Interviewer: The target is a bacterial cytoplasmic protein, possibly a single domain of it: MKSTYLPYSGREGEIKNKVLFERCVTGTLCRWHEYGNKDYHAKYVGEIENGKPYGQGKLTFPNGNKYEGEWKDGKYDGQGTITFSNGDKLVGEYKDGKPWNVKGYDKNENITNKVVNGKKIKN

The starting nanobody, numbered sequentially along its chain, is: DVQLVESGGGLVQPGGSLRLSCAASESFFLLYDMAWYRQGPGEQRELVAVISATGSTTYADSVKGRFTISRDNAKNMVYLLMSNLRPEDTAVYYCNRQDFFPWGQGTQVTVSS

Predicted structure:
Amino acid sequence: MKSTYLPYSGREGEIKNKVLFERCVTGTLCRWHEYGNKDYHAKYVGEIENGKPYGQGKLTFPNGNKYEGEWKDGKYDGQGTITFSNGDKLVGEYKDGKPWNVKGYDKNENITNKVVNGKKIKN
Amino acid sequence: DVQLVESGGGLVQPGGSLRLSCAASESFFLLYDMAWYRQGPGEQRELVAVISATGSTTYADSVKGRFTISRDNAKNMVYLLMSNLRPEDTAVYYCNRQDFFPWGQGTQVTVSS
């Protein structure tokens, strides 16, 4: 089983993941905090640098949507997958917090859309 | 930078139409359910419409059939098309991620003869 935050129950082999919550302040500025409530805040589990997601990690939103993959400076960047609560997925390369070269799939694995070099392509 | 900016409000006659816009600059827009809320004079804020990250919509009973919420994920935009407006639709309208507390300034909609 590949981990998001508890991949193995034993102490031996435990992954050194940090937990952060995305919380927004008045004026629409969002920051990462060590405390929060998963029913209200997006919860990050993974590697961090300078108090922000960096490296491998998973962000789960209260609505059940999630991103798992590579992170740079608090943004998804690199290979990753968005999984929506209805089962749809957006799989591939992300750049600077945006889909870059990805394919969208429905829950039955049919391709529904593509983004190529940052531009959405009709299916 | 500015996260959420509502616009498109104004003064309109009963029966008229307006289109509200919400510009978001958030990196995780694709993952959010987005909503429009409104608050009339002396009233509590109420949920008007919700659009999920994948496009499913729900509406308050008071606006069903008259209002349409939509989103453009490529432009990080949310819209509310309001038709057949009534005086009771007079309110400040706010766009936000569902269940988020920091609110923008909103955009005023006034429906009067």
């Amino acid at each position: 089983m590949k981990s998001t935050y508890l991949p193995y129950s034993g102490r031996e082999g435990e992954i050194k993941n940090k937990v952060l919550f995305e919380r927004c302040v008045t004026g629409t500025l969002c920051r990462w905090h060590e405390y929060g409530n998963k029913d209200y805040h997006a919860k990050y589990v993974g590697e961090i640098e300078n108090g922000k997601p960096y490296g491998q990690g998973k962000l789960t939103f209260p609505n059940g949507n999630k991103y798992e993959g590579e992170w740079k400076d608090g943004k998804y960047d690199g290979q990753g997958t968005i999984t929506f609560s209805n089962g749809d997925k957006l799989v591939g390369e992300y750049k600077d917090g945006k889909p870059w070269n990805v394919k969208g799939y429905d829950k039955n694995e049919n391709i529904t859309n593509k983004v190529v070099n940052g531009k959405k392509i009709k299916n | 930078d500015v996260q959420l900016v509502e616009s498109g409000g104004g003064l309109v006659q009963p029966g008229g139409s307006l289109r509200l816009s919400c510009a978001a600059s958030e990196s995780f827009f694709l993952l959010y359910d987005m909503a429009w809320y409104r608050q009339g004079p002396g009233e509590q804020r109420e949920l008007v419409a919700v659009i999920s990250a994948t496009g499913s919509t729900t509406y308050a009973d008071s606006v069903k059939g008259r209002f349409t919420i939509s989103r453009d994920n490529a432009k990080n935009m949310v819209y509310l098309l309001m038709s057949n407006l009534r005086p009771e639709d007079t309110a400040v309208y706010y766009c936000n991620r569902q269940d988020f507390f920091p609110w923008g300034q909103g955009t005023q909609v006034t429906v009067s003869s």

All structures and binding outcomes here are computed, not measured.

What does D33L/F100I/P102G do, across the binder's CDR1 and CDR3 loops?

Designer: It makes a far poorer predicted binder, so the start remains the incumbent. Originally, D33 hydrogen-bonds to target N63, while F100 lies against target C24 and P102 against target V25 and T26. Leucine cannot form that bond, and glycine may loosen the loop, but the candidate has no reliable pose and no single mutation can be blamed.

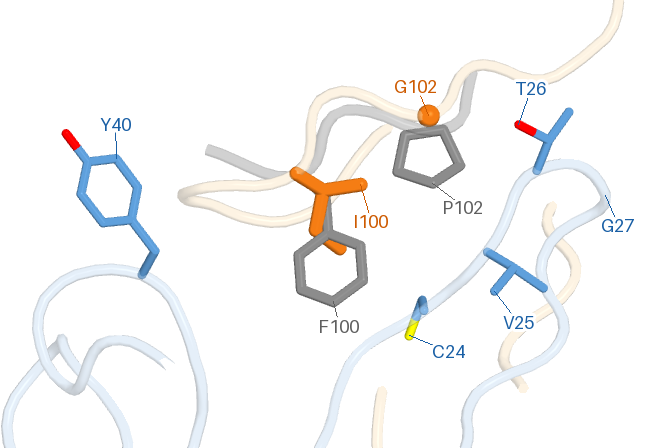
P102G/F100I overlaid on the earlier pose, with old side chains gray, new ones orange, and target residues, including C24, V25 and T26, blue. Each close-up shows one of several predicted models, with close polar atoms joined by dashes; the discussion ignores those that don't recur across predictions.

Interviewer: What about P102M alone?

Designer: By the model, binding is about as likely as before, and proline stays. Methionine keeps the contact with target V25 and loses T26, suggesting that this CDR3 position has some latitude.

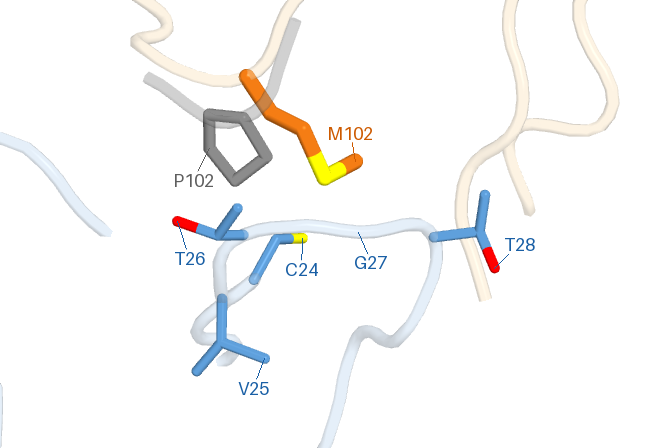
P102M with target V25 and T26.

Interviewer: And L31E/P102L?

Designer: That candidate is far less likely to bind, by the model, and is dropped. The incumbent's L31 nestles against target F61, Y76 and I82, among others, while its backbone hydrogen-bonds to target N63 and N65. Burying a charge there is probably costly, although no dependable pose emerges and P102L may contribute.

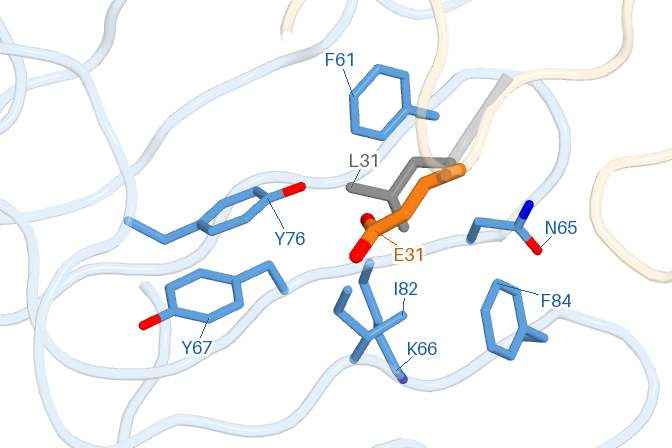
L31E overlaid on the earlier pose, with target F61, Y76 and I82.

Interviewer: How does S27D/F28I fare, in CDR1?

Designer: It is a much poorer predicted binder and is set aside. S27 makes a backbone hydrogen bond with target Y76, and F28 fills a largely aromatic pocket of target E22, W32, L59, F61, W71 and Y76. Isoleucine may fill it badly, but the model cannot place this candidate reliably, and the added charge could also matter.

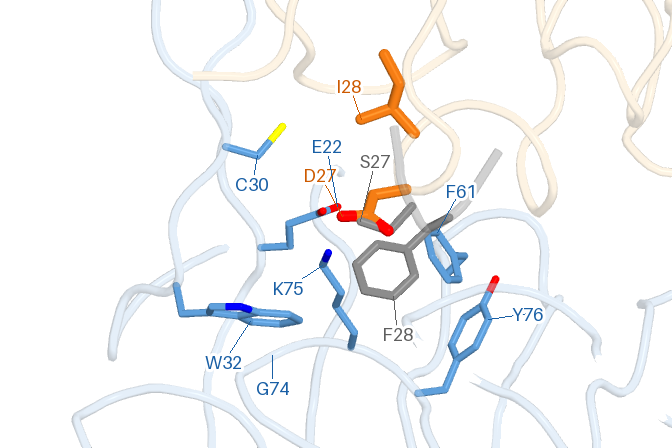
F28I/S27D overlaid on the earlier pose, with target W32, F61 and Y76.

Interviewer: What happens with F28I/L31Q/R97D?

Designer: The model finds binding far less likely, so the incumbent stands. Two hydrophobic CDR1 residues change, and in CDR3 an acid replaces R97, the salt-bridge partner of target E22. Lost packing and charge repulsion are both plausible, with no trustworthy pose to distinguish them.

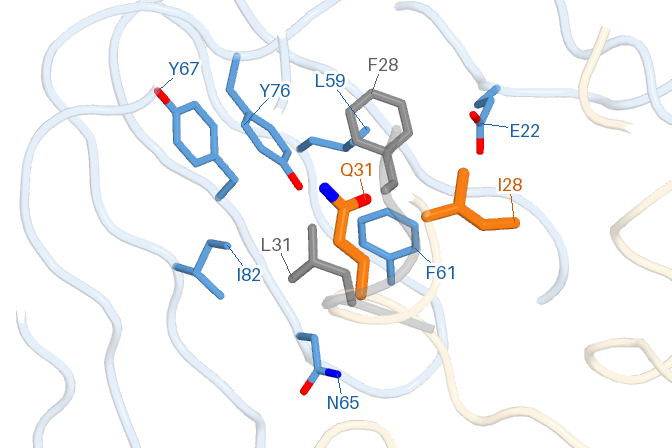
L31Q/F28I overlaid on the earlier pose, with target L59, F61 and Y76.

Interviewer: And S27Q by itself?

Designer: This is a better predicted binder and becomes the incumbent. Glutamine keeps the backbone bond to target Y76, and its longer reach apparently allows a hydrogen bond to the target's G74 backbone and packing against K75. Meanwhile, binder F100 shifts from target C24 to Y40.

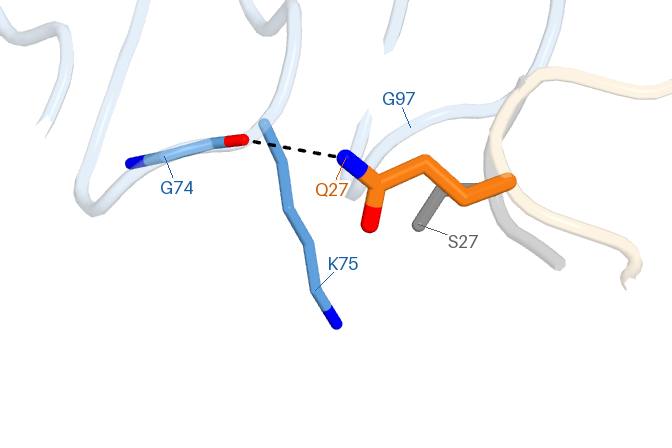
S27Q with target G74 and K75.

Interviewer: In CDR2, what does A53E do?

Designer: It leaves the nanobody far less likely to bind, by the model, so alanine stays. A53 rests against target F84, where a larger, charged side chain may not fit. There is no reliable pose to confirm that.

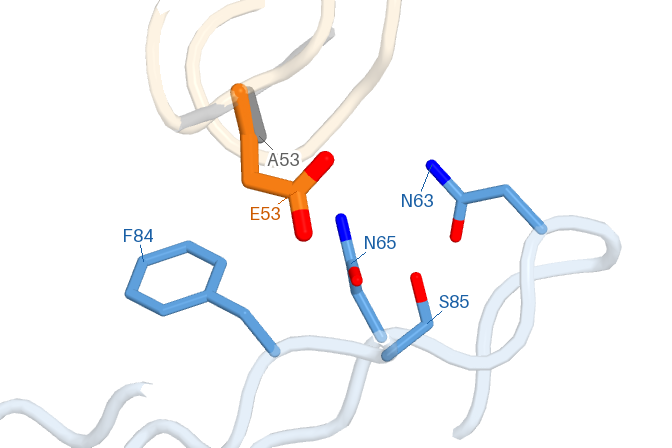
A53E overlaid on the earlier pose, with target N65 and F84.

Interviewer: How about E26Y/A53S?

Designer: The model rates it more likely to bind, and both mutations carry forward. Serine keeps the contact with target F84 and adds a hydrogen bond to target N65. Binder L30 also gains target F84, while binder Q3 loses a backbone bond to target T28 and L31 leaves target K66. Position 26, in CDR1, has no lasting contact before or after. Serine is therefore the more obvious explanation, but its effect is not isolated.

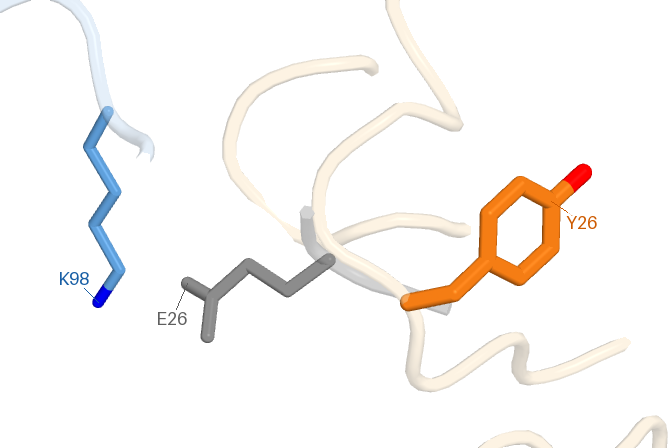
E26Y with target K98.

Interviewer: What about the neighbouring CDR2 mutation T54V?

Designer: The result is a poorer predicted binder, and threonine stays. Valine is similar in size and still touches target F84 and N86, but lacks the hydroxyl that bonds to N86, which suggests that bond is useful. Binder P102 also loses target C24 and V25.

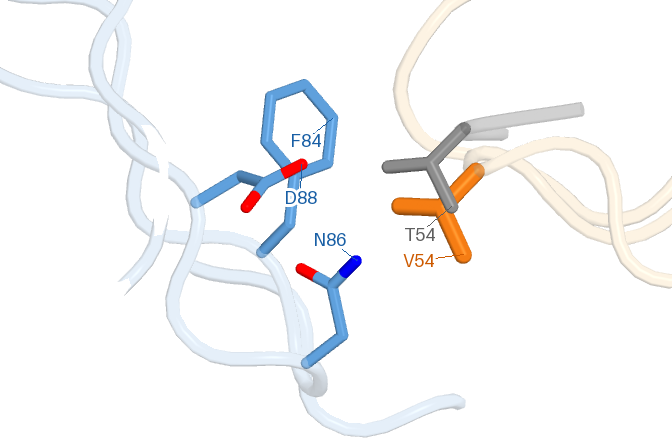
T54V with target F84 and N86.

Interviewer: And D33N/D99I/F100D?

Designer: Binding becomes more likely, by the model, and all three join the incumbent. N33 preserves the hydrogen bond to target N63. In CDR3, D99 only grazes target Y40, whereas I99 settles against Y40 and P62. D100 trades phenylalanine's contact with target Y40 for a hydrogen bond to H41. The loop's hydrophobic and polar groups seem better matched to the surface, though the credit belongs to the set.

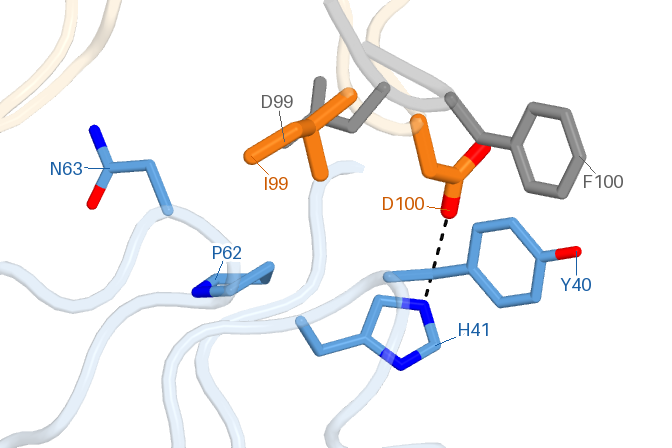
D99I/F100D with target Y40, H41 and P62.

Interviewer: What comes of S53I/T54L?

Designer: A far poorer predicted binder, which is not kept. The hydroxyls that bond to target N65 and N86 both disappear, and the added bulk may crowd target F84. Without a dependable pose, that remains an inference.

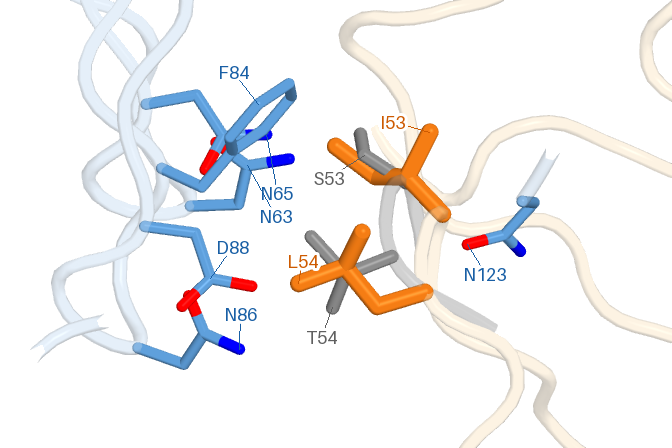
T54L/S53I with target N65, F84 and N86.

Interviewer: How does L30F/I99D/D100F compare?

Designer: By the model it is much less likely to bind, and the incumbent holds. In CDR1, F30 contacts target Y76, I82 and P99 in place of leucine's F84, while binder L31 loses its packing against target N65. The CDR3 reversions give up target P62 and the H41 bond. Either loop could be responsible.

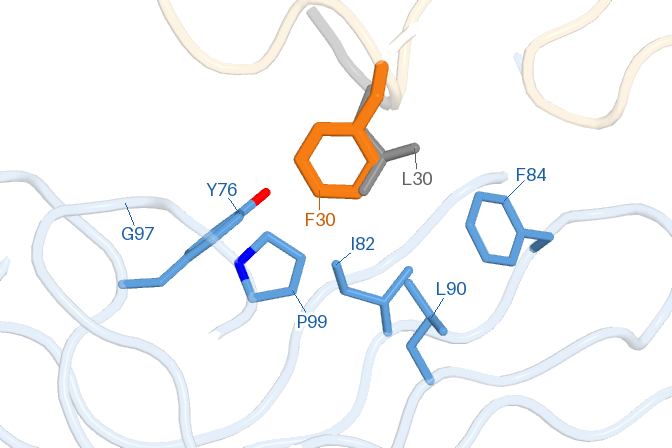
L30F with target Y76, I82 and P99.

Interviewer: And F101A, in CDR3?

Designer: Predicted binding is essentially unchanged, so F101 stays. Alanine scarcely reaches target C24, where the ring rests. Elsewhere, binder V2 meets target T28, and binder Y32 and R97 gain polar contacts with target E22. The ring may be dispensable, or those gains may compensate.

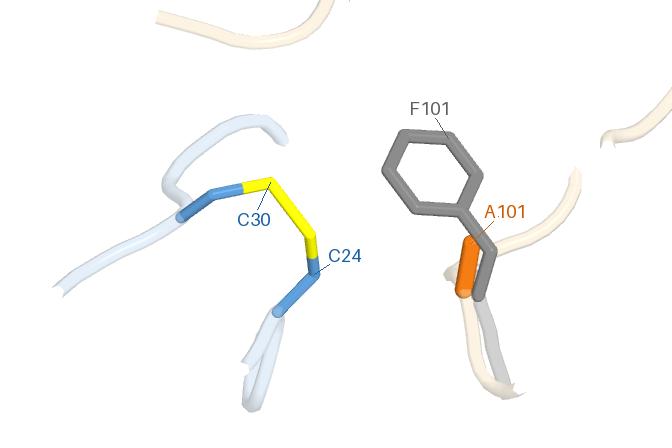
F101A with target C24 and C30.

Interviewer: What about L31F/T54G/I99D, one in each loop?

Designer: It is a far poorer predicted binder and is discarded. F31 keeps leucine's partners and adds target Y67, so its contacts reveal no clear fault. However, G54 loses target F84 and N86, binder S53 also leaves F84, and D99 gives up most of the packing on target Y40 and P62. Those losses may together explain the drop.

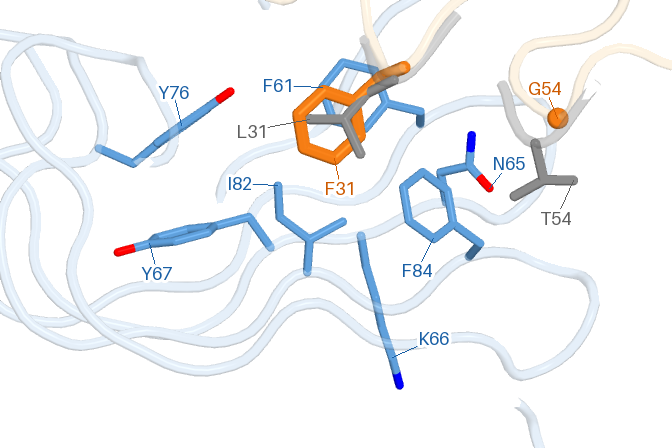
L31F/T54G with target F61, Y67 and F84.

Interviewer: And L31I/I99L?

Designer: The model makes this candidate far less likely to bind, so neither is adopted. I31 keeps the same partners, L99 holds target P62 but loses Y40, and binder N33 loses its bond to target N63. Binder Q27 and L30 actually gain contacts. Side-chain branching may matter, but the contacts do not fully explain so large a fall.

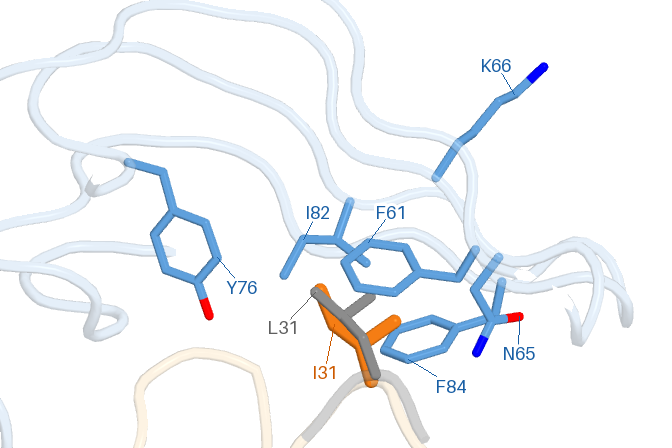
L31I with target F61, Y76 and I82.

Interviewer: What does F28L/D100E do?

Designer: It yields a poorer predicted binder, leaving the incumbent in place. L28 keeps target Y76 but leaves the rest of the pocket for target I82, Y94, G97, K98 and P99. E100 retains the bond to target H41 and adds contacts, including a salt bridge with target R23, while binder T54 loses its bond to target N86. The new contacts apparently do not make up for those lost.

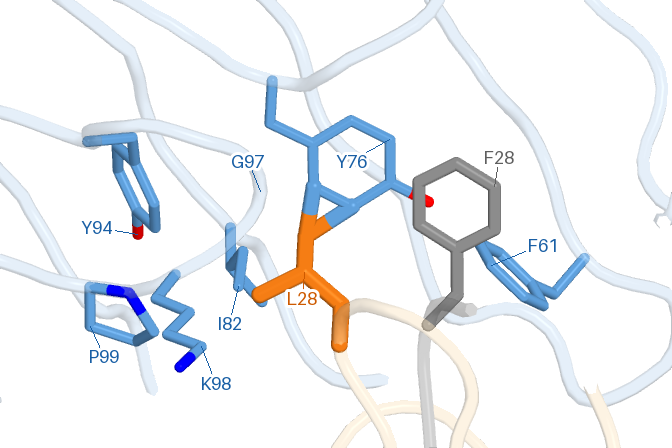
F28L with target F61, Y76 and Y94.

Interviewer: Which design is best overall?

Designer: The one carrying E26Y/S27Q/D33N/A53S/D99I/F100D, a far better predicted binder than the start, with a confidently modelled interface: DVQLVESGGGLVQPGGSLRLSCAASYQFFLLYNMAWYRQGPGEQRELVAVISSTGSTTYADSVKGRFTISRDNAKNMVYLLMSNLRPEDTAVYYCNRQIDFPWGQGTQVTVSS

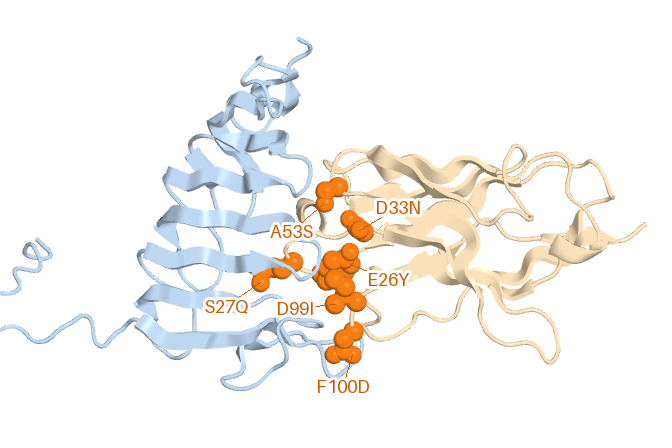
The final complex, with the target pale blue, the binder pale orange and the side chains that differ from the start as orange spheres.

Interviewer: What does this target want from a binder?

Designer: The predictions favor a hydrophobic CDR1 core, with F28 in the aromatic pocket, L31 against target F61, Y76 and I82, and L30 on target F84. Every candidate replacing these fares worse, though always with other mutations present. Glutamine is favored at 27, although its contacts are not a steady part of the final interface.

Around that core, they favor a hydrogen-bonding side chain at 33 for target N63, and small hydroxyl-bearing ones at 53 and 54 for target N65 and N86. In CDR3, they favor isoleucine at 99 against target Y40 and P62, together with aspartate at 100 for target H41, while 101 and 102 look more tolerant. They argue against polar residues at 31, bulk or charge at 53, losing the hydroxyl at 54, and treating similar hydrophobic side chains as interchangeable.